The target is an ester cyclase from Actinomycetota, possibly a single domain of it: MSEQNKALVRKYYEEVINGRNLDAVVDYFADERIVEGVRRGCFSYFTAFPDLHVSLDELIAEGTAVFLRSTLTGTHDGEYKGIPPTGRHVAAEAGEVFRVADGKFVGYWCLTNVAGLMRQITEEQVAAAAPATV

The starting binder is a nanobody, numbered sequentially along its chain: QVQLVESGGGLVQAGGSLRLSCAASGSISSFKLSGWYRQAPGKQRELVATITSGGTTNYADSVKGRFTISRDNAKNTVYLQMNSLKPEDTAVYYCRHDTIEGGEYSGYWGQGTQVTVSS

The predicted pose of the binder on its target:
């Protein structure tokens, strides 16, 4: 059961997130409102970070729950939260809990380090070519 | 409903080229993400390339440098130029368009076109 539940999370990420198949979200989540929210959120990431990749850093399963610690990476090449593309490379960690029943996610919680992501795309770069003046 | 029709597939020798087209039944100017996917027999459908409405592209590592995605809003068409084709590129190729409009996500698949690369 725990290995099956972790395998479901891996398949979801491979097919939907890293595979860009938002049509398939409905095959993984039981709640229609969660499906729509996931599609909207992922679509905004895919357009803002066209090379987005999510690595699965840690999967822990107990009972019906799977905890995932992951890292989102990409290049800021589209508008994100009102910020025009900056060309900057970004990395942000996330934690997620999936509740599994009958081969589907029946519960979902997620916290992404959006503050860290926003800092990376809005932080002023130090001008490396500027000479030091005393 | 938007319908997508792929064309340009066929049989080609290794090292050859094909250009796939994906014609939409209506305007594609509202679609913010377009892409090409492929599925070989017995395998999962995999991403090949995407292009945003702003023209930013992304490619699978296996096709980078050989394939080029483009879109032409005036013709309501997305293209995949495939050069230096290899037998492992043999698959059914599908186009996809996605958008959010009024807060609602919509995505559409084409019917697929067969590409066969002989050695």
């Amino acid at each position: 059961m725990s290995e099956q539940n972790k395998a479901l999370v891996r398949k979801y990420y491979e097919e939907v997130i890293n595979g860009r198949n938002l049509d398939a979200v409905v095959d993984y989540f039981a709640d229609e409102r969660i499906v729509e929210g996931v599609r909207r959120g992922c679509f905004s990431y895919f357009t803002a970070f066209p090379d987005l990749h999510v690595s699965l850093d840690e999967l822990i399963a107990e009972g019906t729950a799977v905890f995932l610690r992951s890292t989102l990476t990409g290049t800021h090449d589209g508008e994100y939260k009102g910020i025009p593309p900056t060309g900057r490379h970004v990395a942000a960690e996330a934690g997620e809990v999936f509740r599994v029943a009958d081969g589907k996610f029946v519960g979902y919680w997620c916290l992404t380090n959006v503050a860290g992501l926003m800092r990376q795309i809005t932080e002023e770069q130090v001008a490396a070519a500027a000479p030091a003046t005393v | 409903q938007v319908q997508l029709v792929e064309s340009g597939g066929g049989l080609v020798q290794a090292g050859g080229s094909l250009r796939l087209s994906c014609a939409a039944s209506g305007s594609i100017s509202s679609f913010k993400l377009s892409g090409w996917y492929r599925q070989a027999p017995g395998k999962q459908r995999e991403l090949v390339a995407t292009i945003t409405s702003g023209g930013t592209t992304n490619y699978a590592d296996s096709v980078k440098g050989r394939f080029t995605i483009s879109r032409d809003n005036a013709k309501n068409t997305v293209y995949l130029q495939m050069n230096s084709l290899k037998p492992e590129d043999t698959a059914v190729y599908y186009c996809r368009h996605d958008t959010i409009e009024g807060g609602e996500y919509s995505g559409y698949w084409g019917q697929g076109t067969q590409v066969t690369v002989s050695s």

All structures and effects on binding described here come from computational prediction, not from laboratory measurement.

## Variant 1

Q: Is N58->Y predicted to strengthen the binder's hold on the target?

A: No, predicted binding gets much weaker. In the starting design, N58 in the binder's CDR2 rests against target P50 and D51, both in a loop. With tyrosine there, the binder cannot be placed with confidence. A large aromatic ring may not fit where the small amide sits.

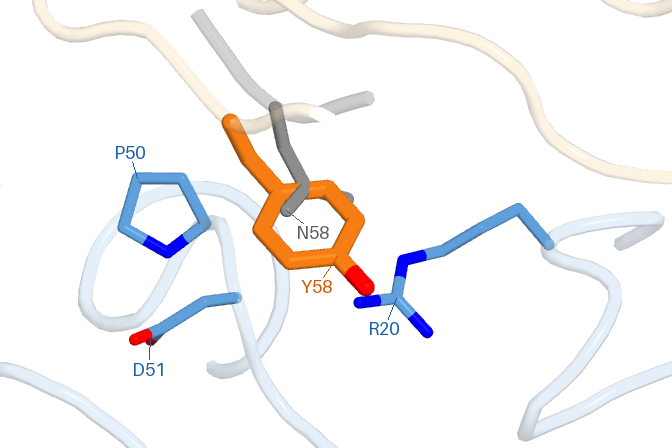
N58->Y near target R20, P50 and D51, with the old side chain in gray, the new one in orange and target residues in blue. Dashes in these pictures mark polar contacts in a single prediction; the discussion ignores those that don't recur across predictions.

## Variant 2

Q: Say we engineer T56->F, R96->N and I100->W into the binder. Is the prediction a gain, a loss or no real change in binding?

A: A predicted loss. Binder T56 in CDR2 lies against target P50 and D77. In CDR3, R96 grazes target D23, and I100 contacts target R40 and F43. The variant has no reliable pose. It adds two bulky rings and removes a positive charge near an aspartate, and any of these could be responsible.

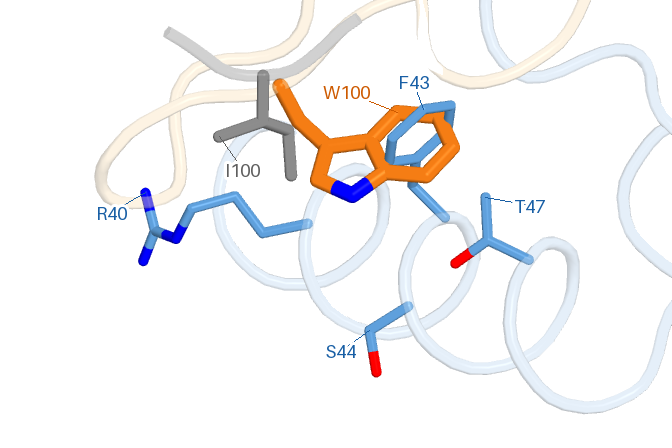
I100->W, overlaid on the earlier design's pose, with target R40, F43, S44 and T47.

## Variant 3

Q: Relative to the best design so far, still the starting one, is the T99->D variant modelled as a tighter or a looser binder?

A: Looser, by prediction. Binder T99 in CDR3 only brushes target F43, yet with aspartate the docking becomes uncertain. So light a contact does not explain the loss, though a second negative charge beside binder D98 might disturb the loop.

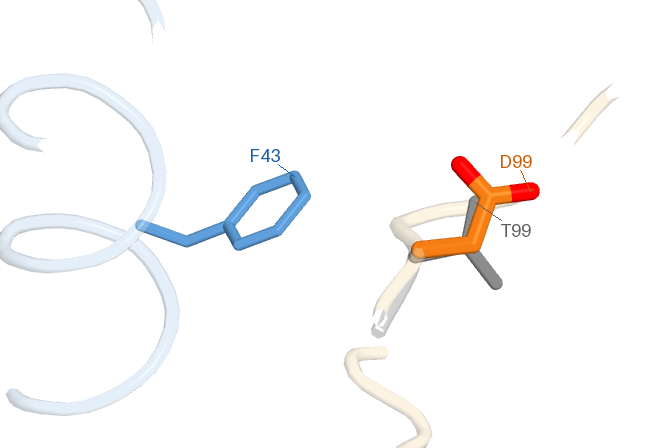
T99->D beside target F43.

## Variant 4

Q: If the binder carries N58->D, I100->W and Y105->F, is its binding expected to get stronger?

A: No, it is expected to weaken sharply. Before the changes, binder N58 meets target P50 and D51, I100 meets target R40 and F43, and Y105 in CDR3 lies against target L22, R39 and F43. Afterward, no dependable complex emerges. The new aspartate could repel target D51, but the two CDR3 changes are also suspects.

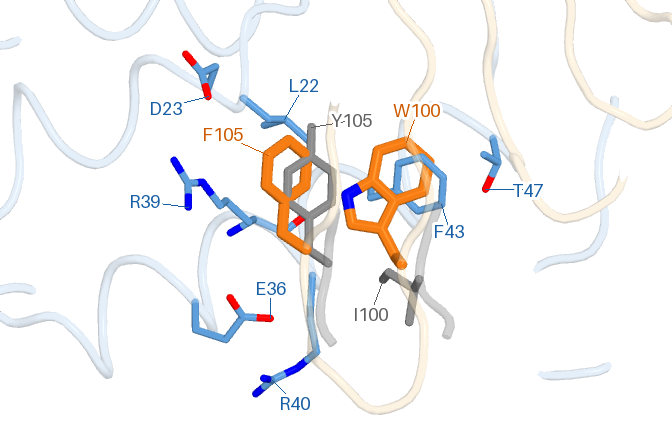
Y105->F and I100->W, overlaid on the earlier pose, with target residues including L22, R39, R40 and F43.

## Variant 5

Q: Do K32->R, T52->V and D98->N together leave the predicted affinity intact?

A: No, predicted affinity drops steeply. Binder K32 in CDR1 and D98 in CDR3 both touch target F43, while T52 in CDR2 touches target P50. The changes look mild: a bulkier positive group, a hydroxyl traded for a methyl, and an acid turned into an amide. Even so, the pose becomes uncertain, and the cause cannot be assigned to one of them.

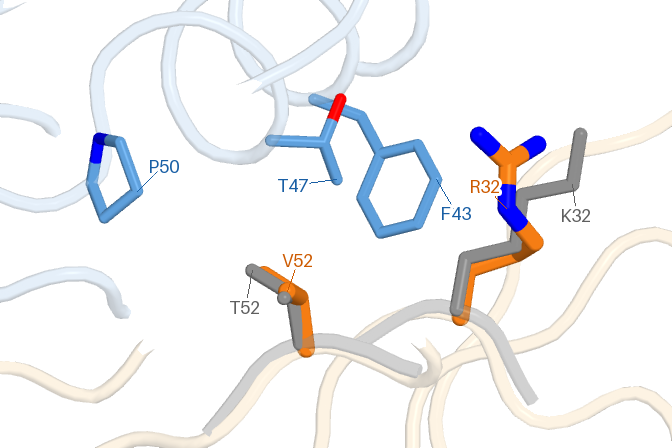
K32->R and T52->V, superimposed on the earlier pose, with target F43, T47 and P50.

## Variant 6

Q: Does Y105->F on its own strengthen the modelled binding?

A: No, modelled binding gets far weaker. The binder's tyrosine spans target L22, R39 and F43. Phenylalanine keeps the ring and loses only the hydroxyl, yet the binder no longer settles into a convincing position. This suggests the hydroxyl matters, although no hydrogen bond from it to the target is identified. This change alone could account for the result of variant 4.

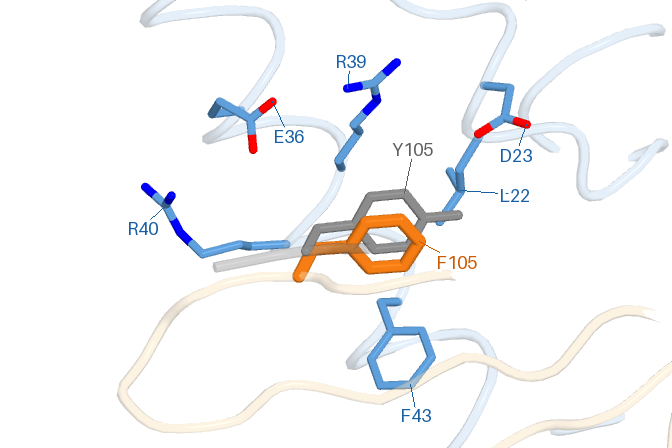
Y105->F among target L22, D23, E36, R39, R40 and F43.

## Variant 7

Q: Suppose we put L33->M into the binder. Is a gain, a loss or no real change in binding predicted?

A: A large predicted gain. Binder L33 in CDR1 touches only target F43. Methionine keeps that contact and also reaches F46 and T47 along the same target helix. Its longer, flexible side chain probably covers more of this largely nonpolar surface. The variant becomes the best design so far.

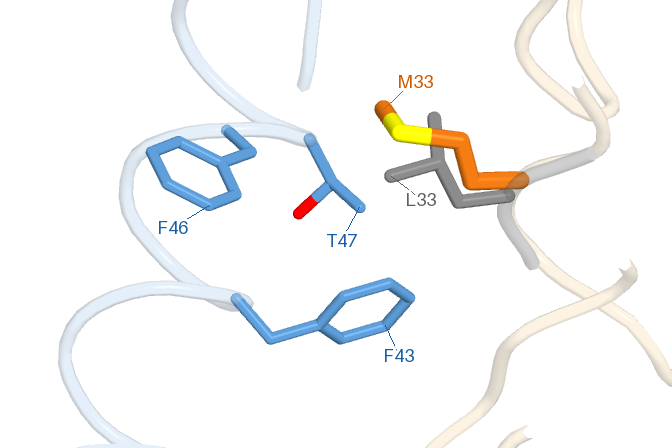
L33->M with target F43, F46 and T47.

## Variant 8

Q: Compared with the best design so far, is a variant with T52->V, G103->H and Y105->G predicted to bind more tightly or more loosely?

A: Much more loosely, as modelled. Binder T52 sits on target P50, G103 in CDR3 skims target R40, and Y105 covers target L22, R39 and F43. The variant yields no trustworthy pose. Removing the whole tyrosine side chain is a likely cause, given its sensitivity in variant 6, but the other changes may contribute.

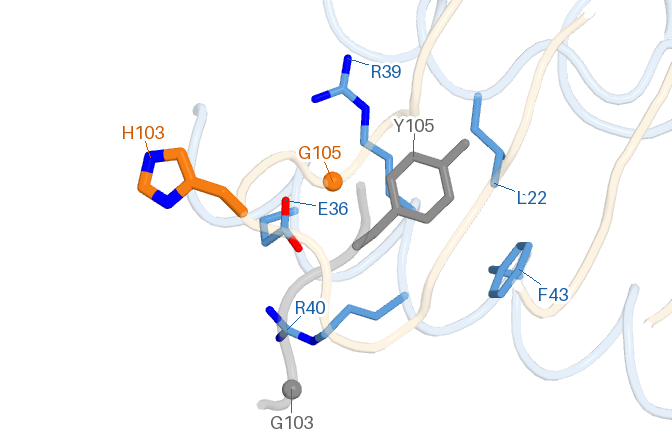
Y105->G and G103->H, overlaid on the earlier pose, with target L22, E36, R39, R40 and F43.

## Variant 9

Q: If the binder carries D98->N, does its predicted binding get stronger?

A: No, predicted binding weakens greatly instead. Binder D98 lies against target F43, and with asparagine the placement is unreliable. The two side chains are almost the same size, which points to the lost charge. Contact with a phenylalanine does not explain a need for an acid, so its role may be to help shape CDR3.

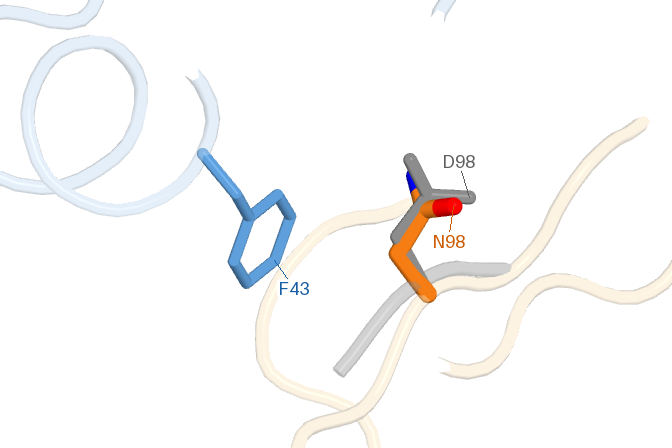
D98->N, superimposed on the earlier pose, beside target F43.

## Variant 10

Q: Do M33->I, D98->E and G102->N leave the computed affinity as it is?

A: No, computed affinity increases. Binder I33 touches target F43, F46 and T47, as methionine did. E98 keeps both the negative charge and the contact with target F43. Position 102 in CDR3 has no lasting target contact before or after, and framework residue L47 of the binder loses its contact with target G19.

These contacts do not explain the gain, and no single change can take the credit. All three are carried forward in the best design so far.

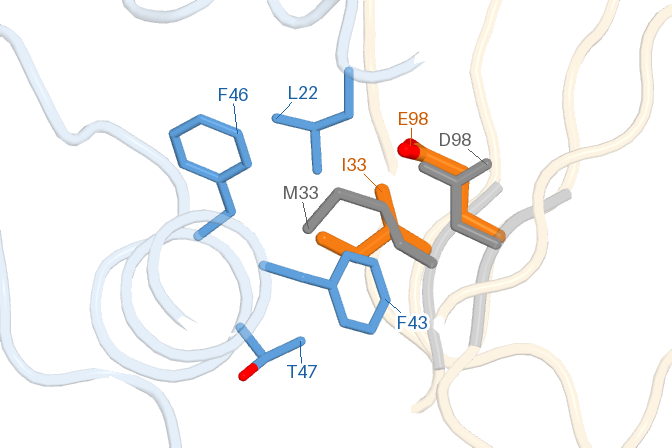
M33->I and D98->E with target L22, F43, F46 and T47.

## Variant 11

Q: Are R96->Y, I100->S and Y105->F predicted to strengthen binding?

A: No, predicted binding falls a long way. In the best design so far, binder R96 forms a salt bridge with target D23, which tyrosine cannot make. Serine offers less nonpolar surface than I100 to target R40 and F43, and Y105->F has already been costly alone. The resulting pose is uncertain, and the three effects cannot be separated.

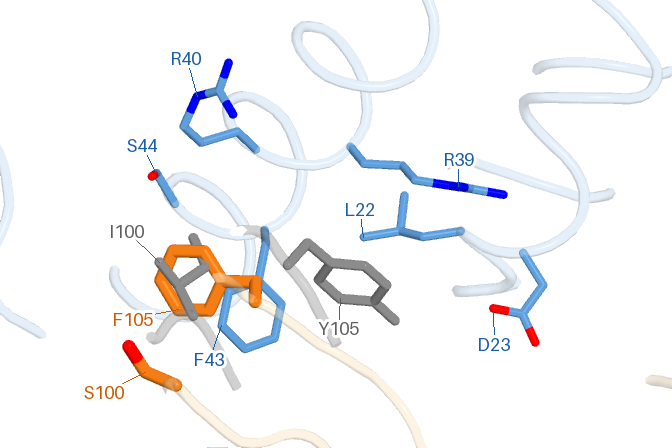
Y105->F and I100->S, overlaid on the earlier pose, with target residues including L22, R39, R40 and F43.

## Variant 12

Q: Say we build I33->H, R96->S and G103->V into the binder. Does the prediction show a gain, a loss or no real change?

A: A large predicted loss, with no clear bound position. Histidine brings a polar ring to where binder I33 meets target F43, F46 and T47. Serine gives up the charge that pairs binder R96 with target D23. Valine may restrict the backbone at binder G103, which lightly touches target R40. Each is a plausible cause.

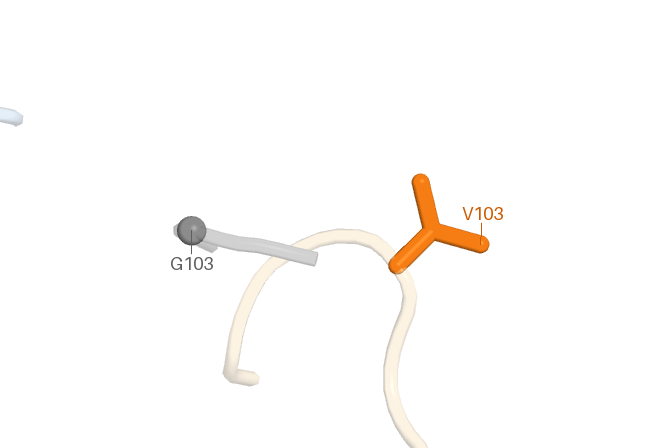
G103->V, overlaid on the earlier pose, with no target residue near enough to be drawn.

## Variant 13

Q: Against the best design so far, is the E98->L variant modelled as tighter or looser?

A: Far looser, by prediction. Binder E98 rests on target F43, so leucine might seem a natural partner for that ring, but the binder can no longer be docked with confidence. Aspartate and glutamate both appear in improved designs, whereas asparagine and leucine each bring a large predicted loss. The negative charge seems to matter more here than hydrophobicity.

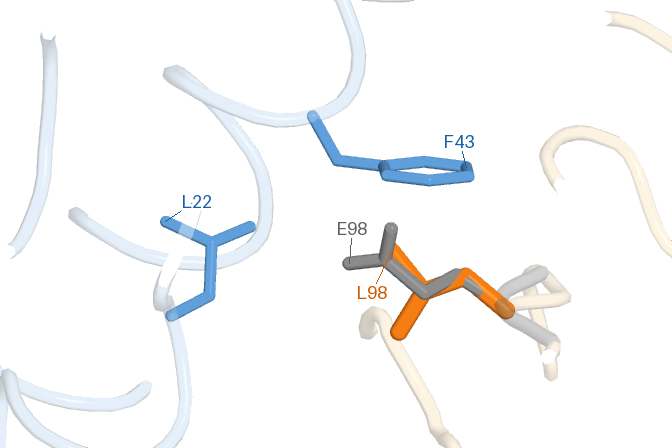
E98->L, superimposed on the earlier pose, with target L22 and F43.

## Variant 14

Q: With Y105->I, is the binder expected to bind more strongly?

A: No, it is expected to bind much more weakly. Isoleucine lacks both the flat ring and the hydroxyl of the binder tyrosine that lies across target L22, R39 and F43, and no reliable pose remains. Together with the phenylalanine result, this suggests that a nonpolar side chain is not enough here.

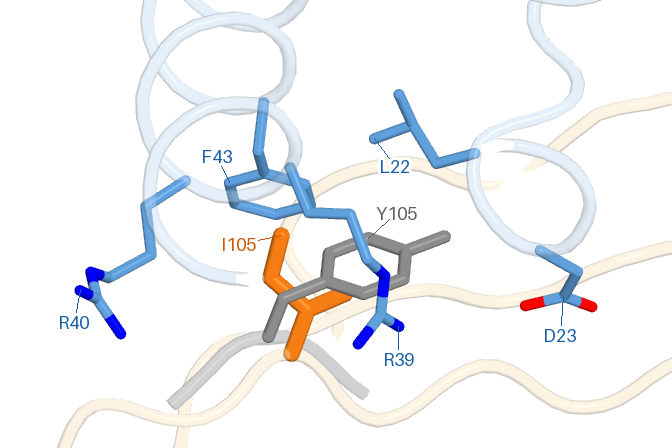
Y105->I among target L22, D23, R39, R40 and F43.

## Variant 15

Q: Does predicted affinity stay intact with T50->V, R96->G and Y105->F?

A: No, predicted affinity drops heavily, and the docking is uncertain. Binder T50 in CDR2 makes only glancing contact with target P50. Glycine at binder position 96 cannot form the salt bridge to target D23, and Y105 again loses its hydroxyl. That last change could explain the loss by itself, so little is learned about the other two.

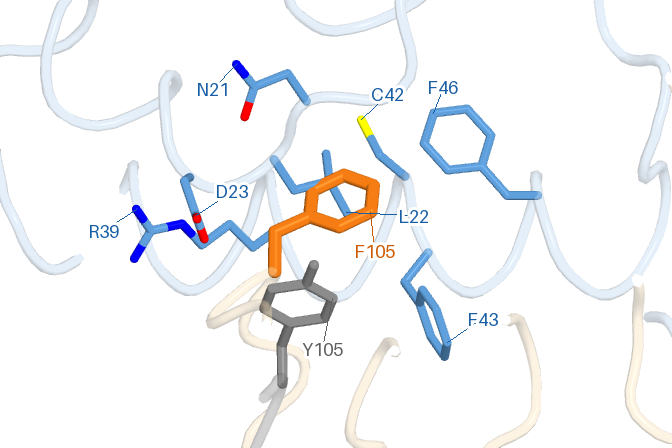
Y105->F, overlaid on the earlier pose, with target residues including L22, D23, R39 and F43.

## Variant 16

Q: Does T56->G strengthen the predicted binding?

A: Yes, predicted binding is stronger. Binder T56 lies against target P50 and D77, whereas glycine only grazes P50. Elsewhere, binder L47 regains its contact with target G19, and binder I33 loses touch with target T47.

The contacts alone do not account for the gain. Removing the side chain may relieve crowding or let CDR2 bend more easily, allowing the binder to settle differently. The change is kept in the best design so far.

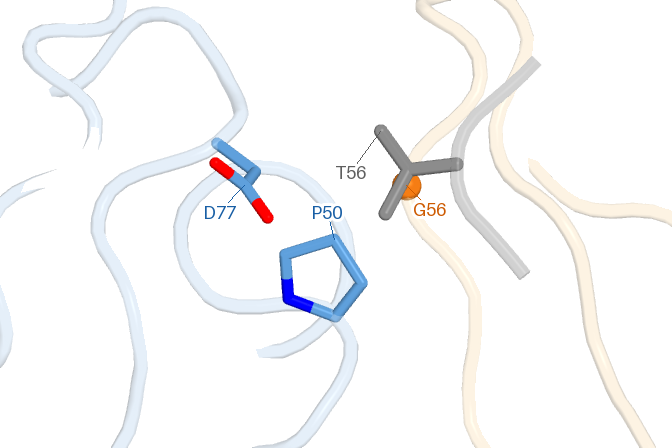
T56->G beside target P50 and D77.

## Variant 17

Q: Suppose we introduce T52->I, N58->H and R96->Y. Is that a predicted gain, a loss or no real change?

A: A large predicted loss. Binder T52 contacts target P50, N58 now contacts only target D51, and R96 pairs with target D23. The variant has no dependable pose. Two larger side chains may crowd the target loop, and tyrosine cannot keep the salt bridge, but none of these changes is isolated.

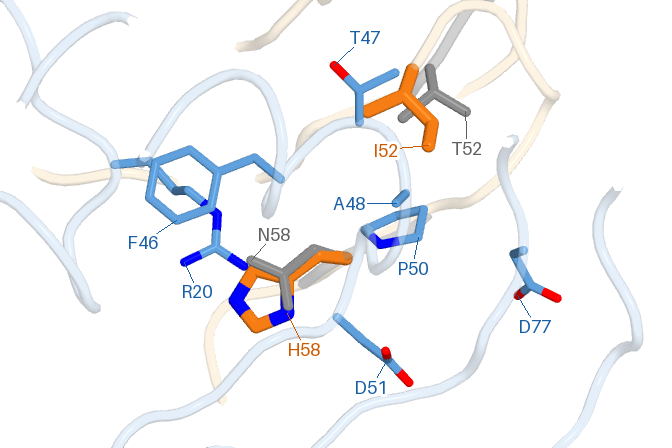
N58->H and T52->I, overlaid on the earlier pose, with target residues including R20, P50, D51 and D77.

## The overall best design

Variant 16 is the overall best, with a confidently modelled interface and much stronger predicted binding than the start. It differs from the starting binder by L33->I, T56->G, D98->E and G102->N.

Its sequence is: QVQLVESGGGLVQAGGSLRLSCAASGSISSFKISGWYRQAPGKQRELVATITSGGGTNYADSVKGRFTISRDNAKNTVYLQMNSLKPEDTAVYYCRHETIENGEYSGYWGQGTQVTVSS

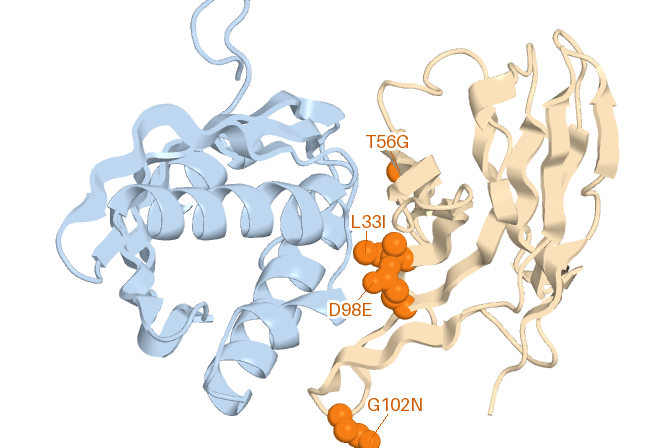
The whole final complex, with the target in pale blue, the binder in pale orange and side chains that differ from the start as orange spheres.

## What this target wants from a binder

The modelled interface centers on target F43, which is touched by binder K32, I33, E98, I100 and Y105. Around it, the predictions favor methionine or isoleucine at binder position 33, reaching to target F46, an acid at 98, and tyrosine at 105, against target L22 and R39.

Polar contacts complete the site. Binder R96 forms a salt bridge with target D23, and framework W109 hydrogen bonds to the same residue. Framework Y37 hydrogen bonds to the backbone of target R20, and binder G103 makes a backbone hydrogen bond to target R40. Keeping these looks prudent, although Y37 and W109 are never varied, and R96 and G103 change only in combinations.

Near target P50 and D51, the predictions favor small binder residues: glycine at 56, with T52 and N58 retained. They disfavor tyrosine at 58, aspartate at 99, a neutral residue at 98, and every replacement tried for Y105, even phenylalanine.